# Mutating a minibinder against a DUF1330 protein

The target is a DUF1330 domain-containing protein from Pleosporales.

Target sequence: MPCLPINYTALAEASKSFDPTTPIYMLNLLKYRPQATYLPEHAALAGEPCTGPDAWHRYVTALGPLLPTGAARFFVGNVVAEAVVPKGESWDVVGINVYPSLDAFRKMVESRQYQEGAMPHRLAALEDFRLVVLDKLEF

Starting binder: RREERERTAELHRALREAIAEAAAAGNPAVERLRQLFDYLTSYGDPDMPEAVTDLYFERLDELRRR

This is the structural model for those sequences.
């Protein structure tokens, strides 16, 4: 299963109509590689051989300095069971992060620091990935 | 990776100190400093690469200048 890049065009289109002051919730679905696999062009960042989860930890650590003010972890959970999924689909972790706005998130993932310093670890860590922008419903 | 371990430990100490100073002063930067420390310590990596620790020190310095 290929790990797809961020669809920057989809984010830009959403930002044209989505309320720029409304916080967003970023849904992450993670499926780890058993061993992290860095692309050849990212060899300088690979460091010691490590597991997929270890590379994900490198990614999360690299995010710390890059986060916009107001960003935070909202939820992280291990997947216990896939009650309803397509045959053959499975995930290891579900995470949700809150960002103060869609444009704050876009600025972070469009930055050179993110693309050169954090993203390589994410790509190395994951066999499969979903990243979905949510608006929190109020009840 | 002895140098990386030492630099990581220095960063932990510097962040703890900065948080304590900001909290005592009522500095609003304390929230961002706590978040930075939370991310730094989430997985307990004792020997982070220089590229990562440099980014943390840079952000720490920016937040302390306020």
């Amino acid at each position: 299963m290929p790990c797809l890049p961020i669809n920057y065009t989809a984010l830009a289109e959403a930002s044209k109509s989505f309320d720029p002051t409304t916080p967003i919730y970023m849904l992450n679905l993670l499926k780890y590689r058993p061993q992290a696999t860095y692309l050849p062009e990212h060899a300088a960042l690979a460091g010691e051989p490590c597991t997929g989860p270890d590379a994900w930890h490198r990614y999360v650590t690299a995010l710390g300095p890059l986060l916009p003010t107001g960003a935070a972890r909202f939820f992280v959970g291990n997947v216990v069971a896939e009650a309803v999924v397509p045959k053959g689909e499975s995930w290891d972790v579900v995470g949700i992060n809150v960002y103060p706005s869609l444009d704050a998130f876009r600025k972070m993932v469009e930055s050179r620091q993110y693309q050169e310093g954090a993203m390589p670890h994410r790509l190395a860590a994951l066999e499969d990935f979903r990243l979905v922008v949510l608006d929190k419903l109020e009840f | 990776r002895r140098e990386e371990r030492e630099r990581t430990a220095e960063l932990h100490r510097a962040l703890r100190e900065a948080i304590a100073e900001a909290a005592a002063a009522g500095n609003p930067a304390v929230e961002r400093l706590r978040q930075l420390f939370d991310y730094l310590t989430s997985y307990g990596d004792p020997d982070m690469p220089e590229a990562v620790t440099d980014l943390y020190f840079e952000r720490l310095d920016e937040l302390r200048r306020r």

All structures and outcomes here are computed predictions, not measurements.

## The binder's second and third helices

Binder R32 hydrogen-bonds to the target backbone at G64, P65 and L67. Binder Y39 lies against target V60, G64, L67 and R73, while binder Y56 rests on target T61 and P65 and hydrogen-bonds to T61's backbone. What does R32E+Y39Q+Y56K do?

Result: Computed binding falls sharply, and the starting design remains the running best. No reliable pose emerges, plausibly because flexible polar side chains cannot replace two rings lying against a helix.

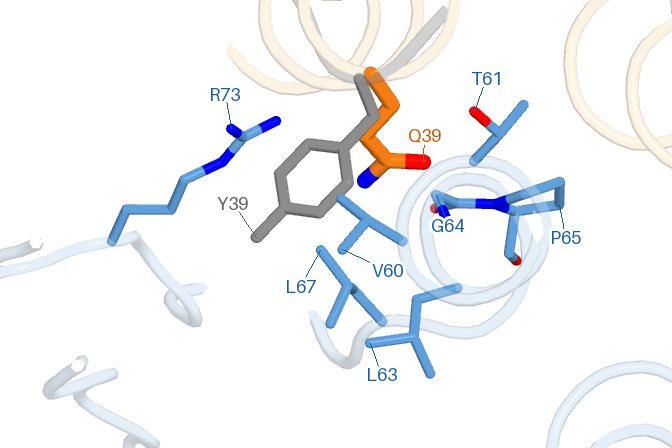
Y39Q, overlaid on the earlier pose, with the old side chain gray, the new one orange, and target residues including V60, G64, L67 and R73 blue. Only one of the repeated predictions is pictured each time, with dashes for its possible hydrogen bonds; the text follows the consensus of the predictions, so the two can differ.

Binder V52 only grazes target T61. What if it changes along with Y39, in Y39E+V52T?

Result: This mutant ranks far lower and cannot be placed with confidence. Glutamate could pair with target R73, but probably suits the nonpolar V60 and L67 poorly.

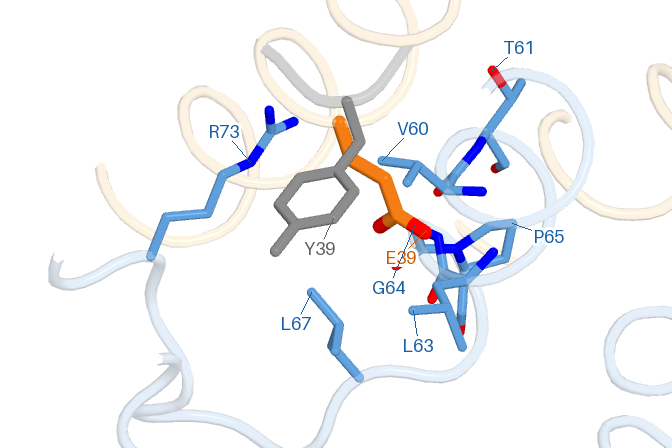
Y39E, overlaid on the earlier pose, near target V60, G64, L67 and R73.

## Positions outside the contact patch

Binder H12, in the first helix, and R65 and R66, at the C-terminus, make no lasting target contact. Does H12R+R65S+R66Q matter?

Result: It is predicted to strengthen binding and becomes the running best. The new side chains form no stable contacts either, but binder M48 now meets target T61, and binder L55 reaches target Q113. The contacts do not explain how the mutations bring this about.

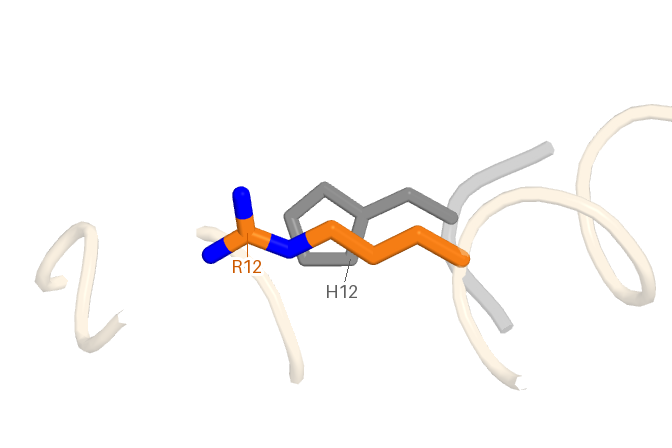
H12R, with no target residue near enough to draw.

Binder L40, in the second helix, also lacks a steady partner on the target. How does L40Y fare?

Result: This mutation alone is predicted to be very damaging, leaving no dependable pose. The larger ring may disturb the binder's own packing or crowd the interface.

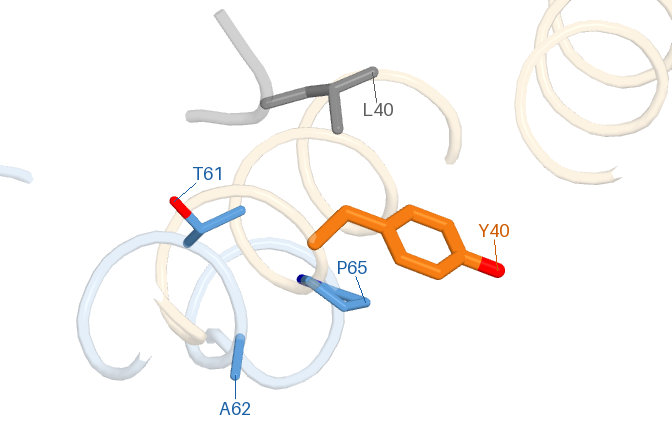
L40Y, overlaid on the earlier pose, near target T61, A62 and P65.

## Around target T61, P65 and R73

Binder S42 hydrogen-bonds to target R73, and binder Y56 sits on target T61 and P65. What follows from S42D+Y56Q?

Result: Computed binding drops steeply, and the pose is uncertain. Aspartate might complement R73, but glutamine probably cannot reproduce tyrosine's broad contact with the target helix.

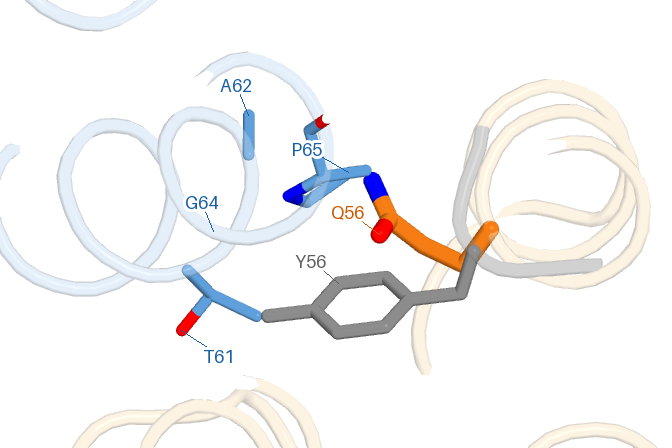
Y56Q, overlaid on the earlier pose, near target T61 and P65.

Binder L55 touches target P65 and Q113. What if it becomes its isomer while neighboring Y56 takes a different ring, in L55I+Y56H?

Result: The mutant ranks far lower, with no trustworthy placement. Histidine may fall short of the target T61 backbone, or isoleucine's branching may fit the helix poorly.

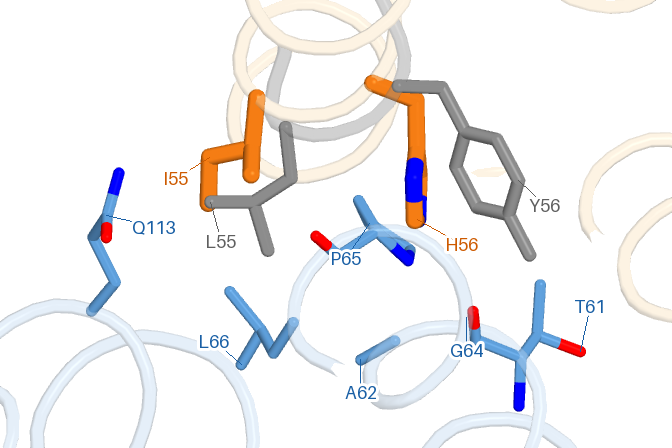
L55I+Y56H, overlaid on the earlier pose, near target T61, P65 and Q113.

In the running best, binder R32 hydrogen-bonds to the backbone of target G64 and L67, while binder A9 has no regular contact. What does A9R+R32A do?

Result: Computed binding goes up, and both mutations are carried forward. R9 finds no stable partner, and A32 only brushes target T69. Binder Q35 trades its bond to the target A71 backbone for contact with A72, binder P46 meets target T61, and binder R59 hydrogen-bonds to T69. Removing the long arginine may let its neighbors settle, though R9 could also contribute.

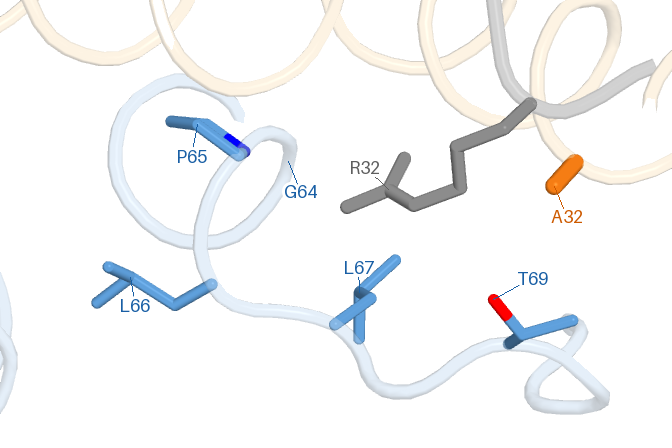
R32A near target G64, P65, L67 and T69.

## The binder's loop and its flanking helices

Binder A51, in the loop before the third helix, makes no persistent target contact. What happens with A51G?

Result: It is predicted to be advantageous and joins the running best. Glycine adds no steady contact itself, but binder P49 now nestles against target R58, T61 and H121, while binder P46 leaves T61. Glycine's backbone freedom probably lets the loop reposition.

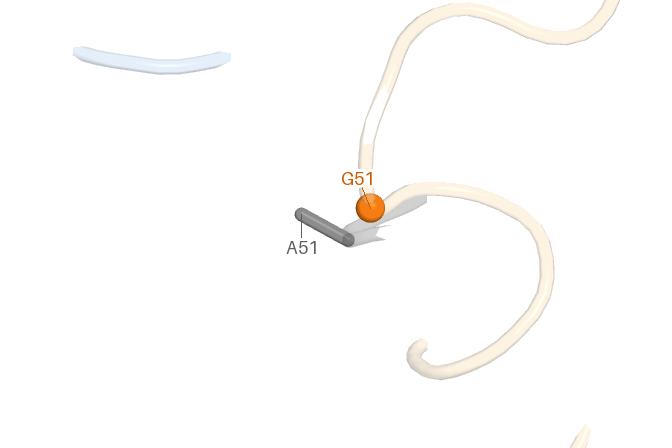
A51G, with no target residue close enough to show.

Besides that P49 contact, binder L36 covers target G64 and P65, and binder Y43 leans on target H57 and V60. How does L36I+Y43V+P49V compare?

Result: It is predicted to weaken binding greatly and yields no reliable pose. All three replacements are nonpolar, suggesting that shape matters at one or more of these sites.

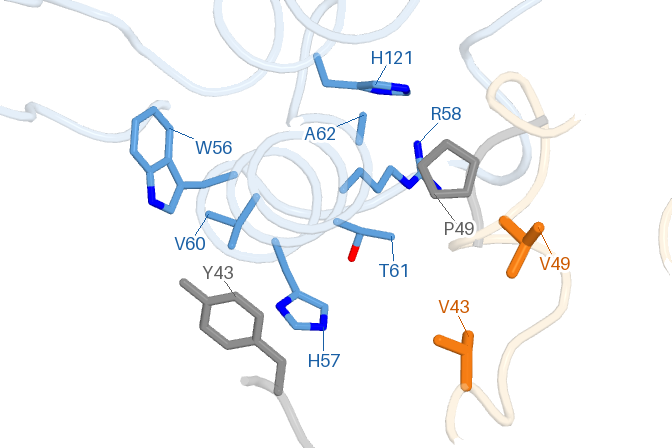
P49V and Y43V near target H57, R58, V60, T61 and H121.

Binder Q35 touches target A72, while binder P49 and Y56 share target T61. What about Q35R+P49S+Y56W?

Result: Computed binding goes far down, with the placement in doubt. Tryptophan may be too bulky and serine may loosen the loop, but their effects cannot be separated from arginine's.

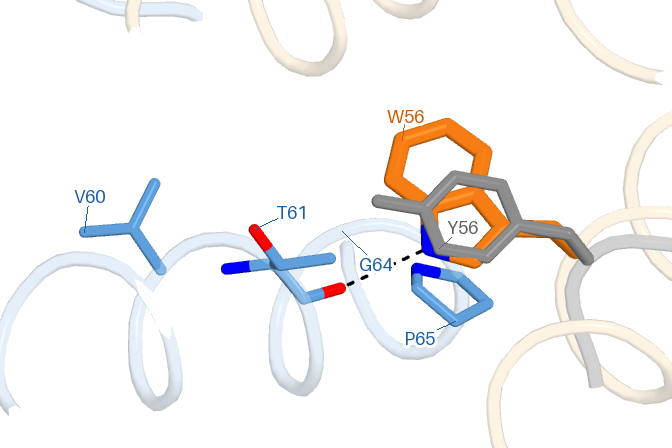
Y56W near target V60, T61, G64 and P65.

Binder Y39 spans target V60, G64, L67 and R73. What if it changes with those same two T61 partners, in Y39L+P49L+Y56F?

Result: The mutant ranks far lower and has no convincing pose. Phenylalanine lacks the hydroxyl that presumably bonds to T61's backbone, although either leucine could also be responsible.

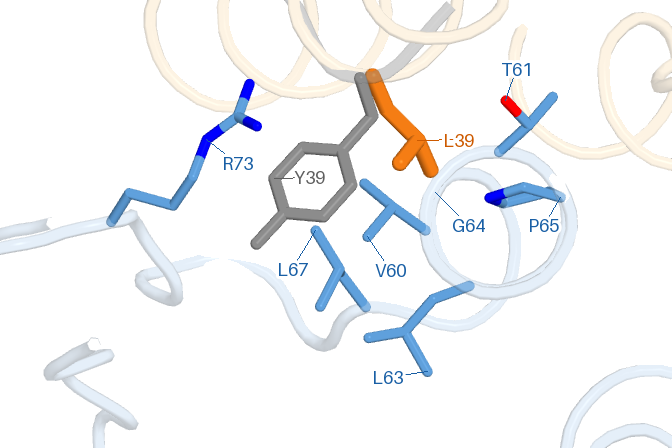
Y39L, overlaid on the earlier pose, near target V60, G64, L67 and R73.

## The target's loop and strand, L67 to R73

Binder R59 lies on target P65 and hydrogen-bonds to target T69 and the L67 backbone. What does R59S do?

Result: Computed binding goes down. Serine scarcely reaches P65 and seems too short for either hydrogen bond. Binder Q35 shifts from target A72 to L67 and the A71 backbone, and binder Y39 picks up target L63, without making up the difference.

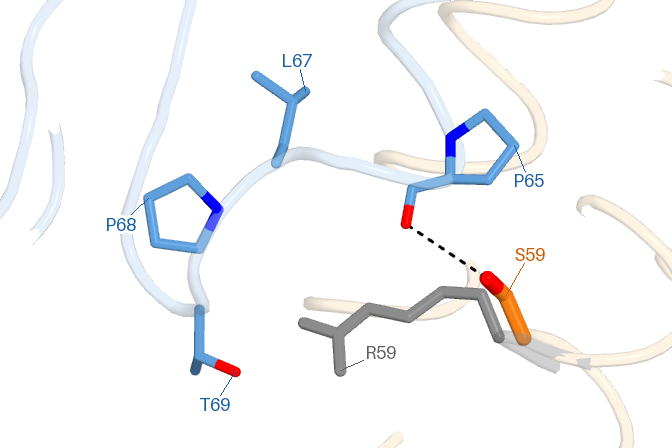
R59S near target P65, L67, P68 and T69.

Binder Y39 bridges the target's helix to its L67 and R73, and binder M48 touches target T61. How does Y39V+M48I fare?

Result: It is predicted to be highly damaging. I48 still touches T61, but V39 keeps only target V60 and G64. Binder D38 and S42 lose their hydrogen bonds to R73, and binder L36 leaves target P65, though binder Q35 regains the target A71 backbone. Valine's shorter reach is the likelier cause.

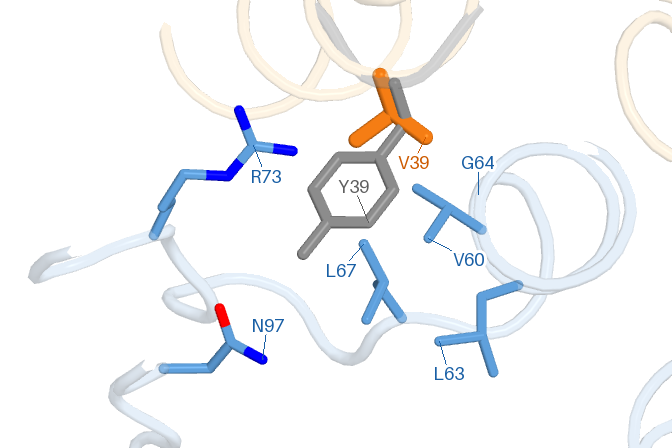
Y39V near target V60, G64, L67 and R73.

Binder Q35 meets target A72, binder L36 covers target G64 and P65, and binder P49 contacts target R58, T61 and H121. What comes of Q35R+L36Y+P49Q?

Result: Predicted binding is much weaker, and no clear pose emerges. Tyrosine may crowd the close approach to G64, and the new arginine may be repelled by target R73.

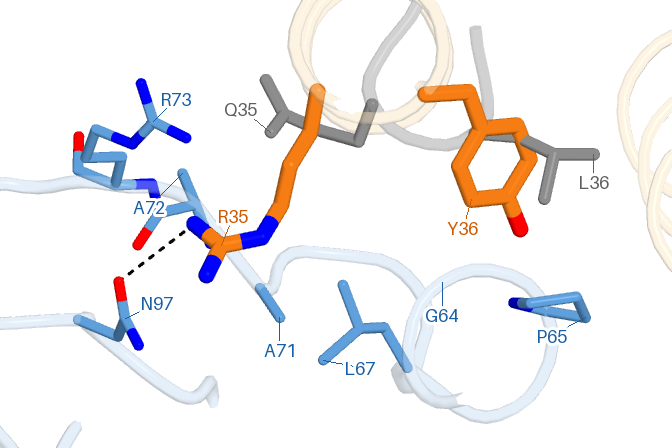
Q35R and L36Y near target G64, P65, A72 and R73.

What if position 35, beside target A72, takes an uncharged ring instead, in Q35W+L36Y+P49Q?

Result: This also ranks far below the running best, with an uncertain pose. Charge at position 35 cannot explain both outcomes, so suspicion falls on bulk there or on the shared L36Y and P49Q.

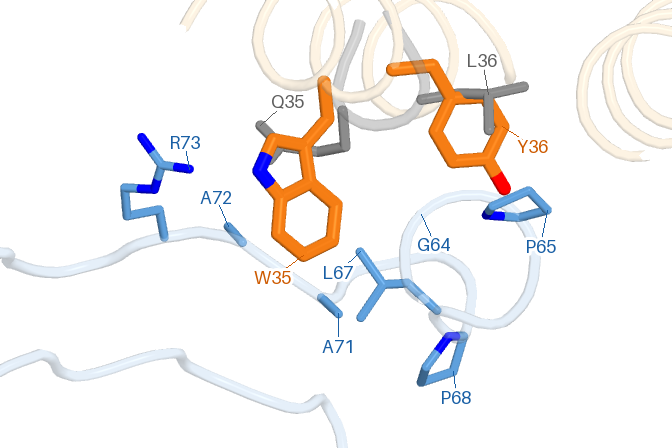
Q35W and L36Y near target G64, P65, A72 and R73.

## The rim, at target R58 and T69

Binder D47 forms a salt bridge with target R58, and binder L63 lightly touches target T69. What does D47K+L63K do?

Result: Computed binding falls heavily, and the binder cannot be reliably positioned. Turning attraction to R58 into repulsion is a likely reason, though neither mutation is tested alone.

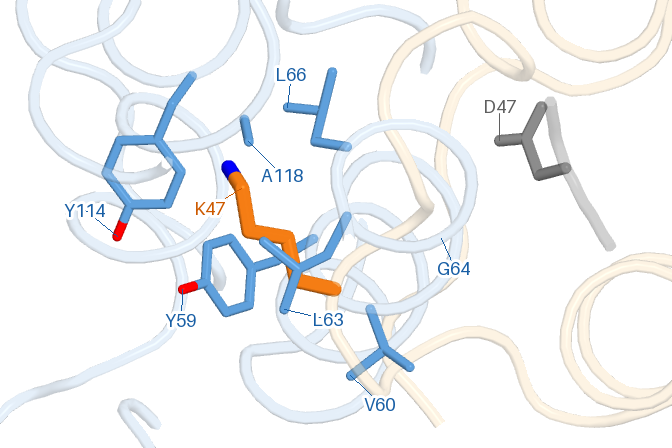
D47K, overlaid on the earlier pose, with target residues including Y59, V60, L63 and Y114.

## What this target wants

The best design overall carries A9R+H12R+R32A+A51G+R65S+R66Q. It ranks far higher than the start, and its interface is predicted with confidence.

Final binder: RREERERTRELRRALREAIAEAAAAGNPAVEALRQLFDYLTSYGDPDMPEGVTDLYFERLDELRSQ

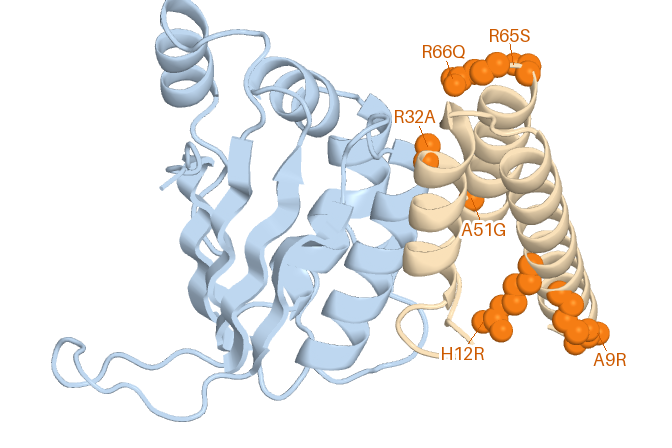
The final complex, with the target pale blue, the binder pale orange, and side chains that differ from the start as orange spheres.

The predictions favor close packing on the target helix from H57 to P65. Binder Y39 supplies a ring spanning target V60, G64, L67 and R73, and binder Y56 combines packing with a hydrogen bond to target T61's backbone. Every mutant replacing either tyrosine ranks far lower, though each carries other mutations too. Binder L36, Y43, V52 and L55 complete this largely nonpolar surface.

Around it, the favored design has polar partners: a long hydrogen-bond donor, R59, for target L67 and T69; an acid, D47, for target R58; and S42 and the D38 backbone for target R73. In the binder's loop, the predictions favor glycine at 51, with M48 and P49 resting on target T61. A small residue is accommodated at binder position 32.

The predictions argue against tyrosine at binder position 40 and serine at 59. Less directly, they discourage replacing Y39, Y56 or P49, adding bulk at 35 and 36, and reversing the charge at 47.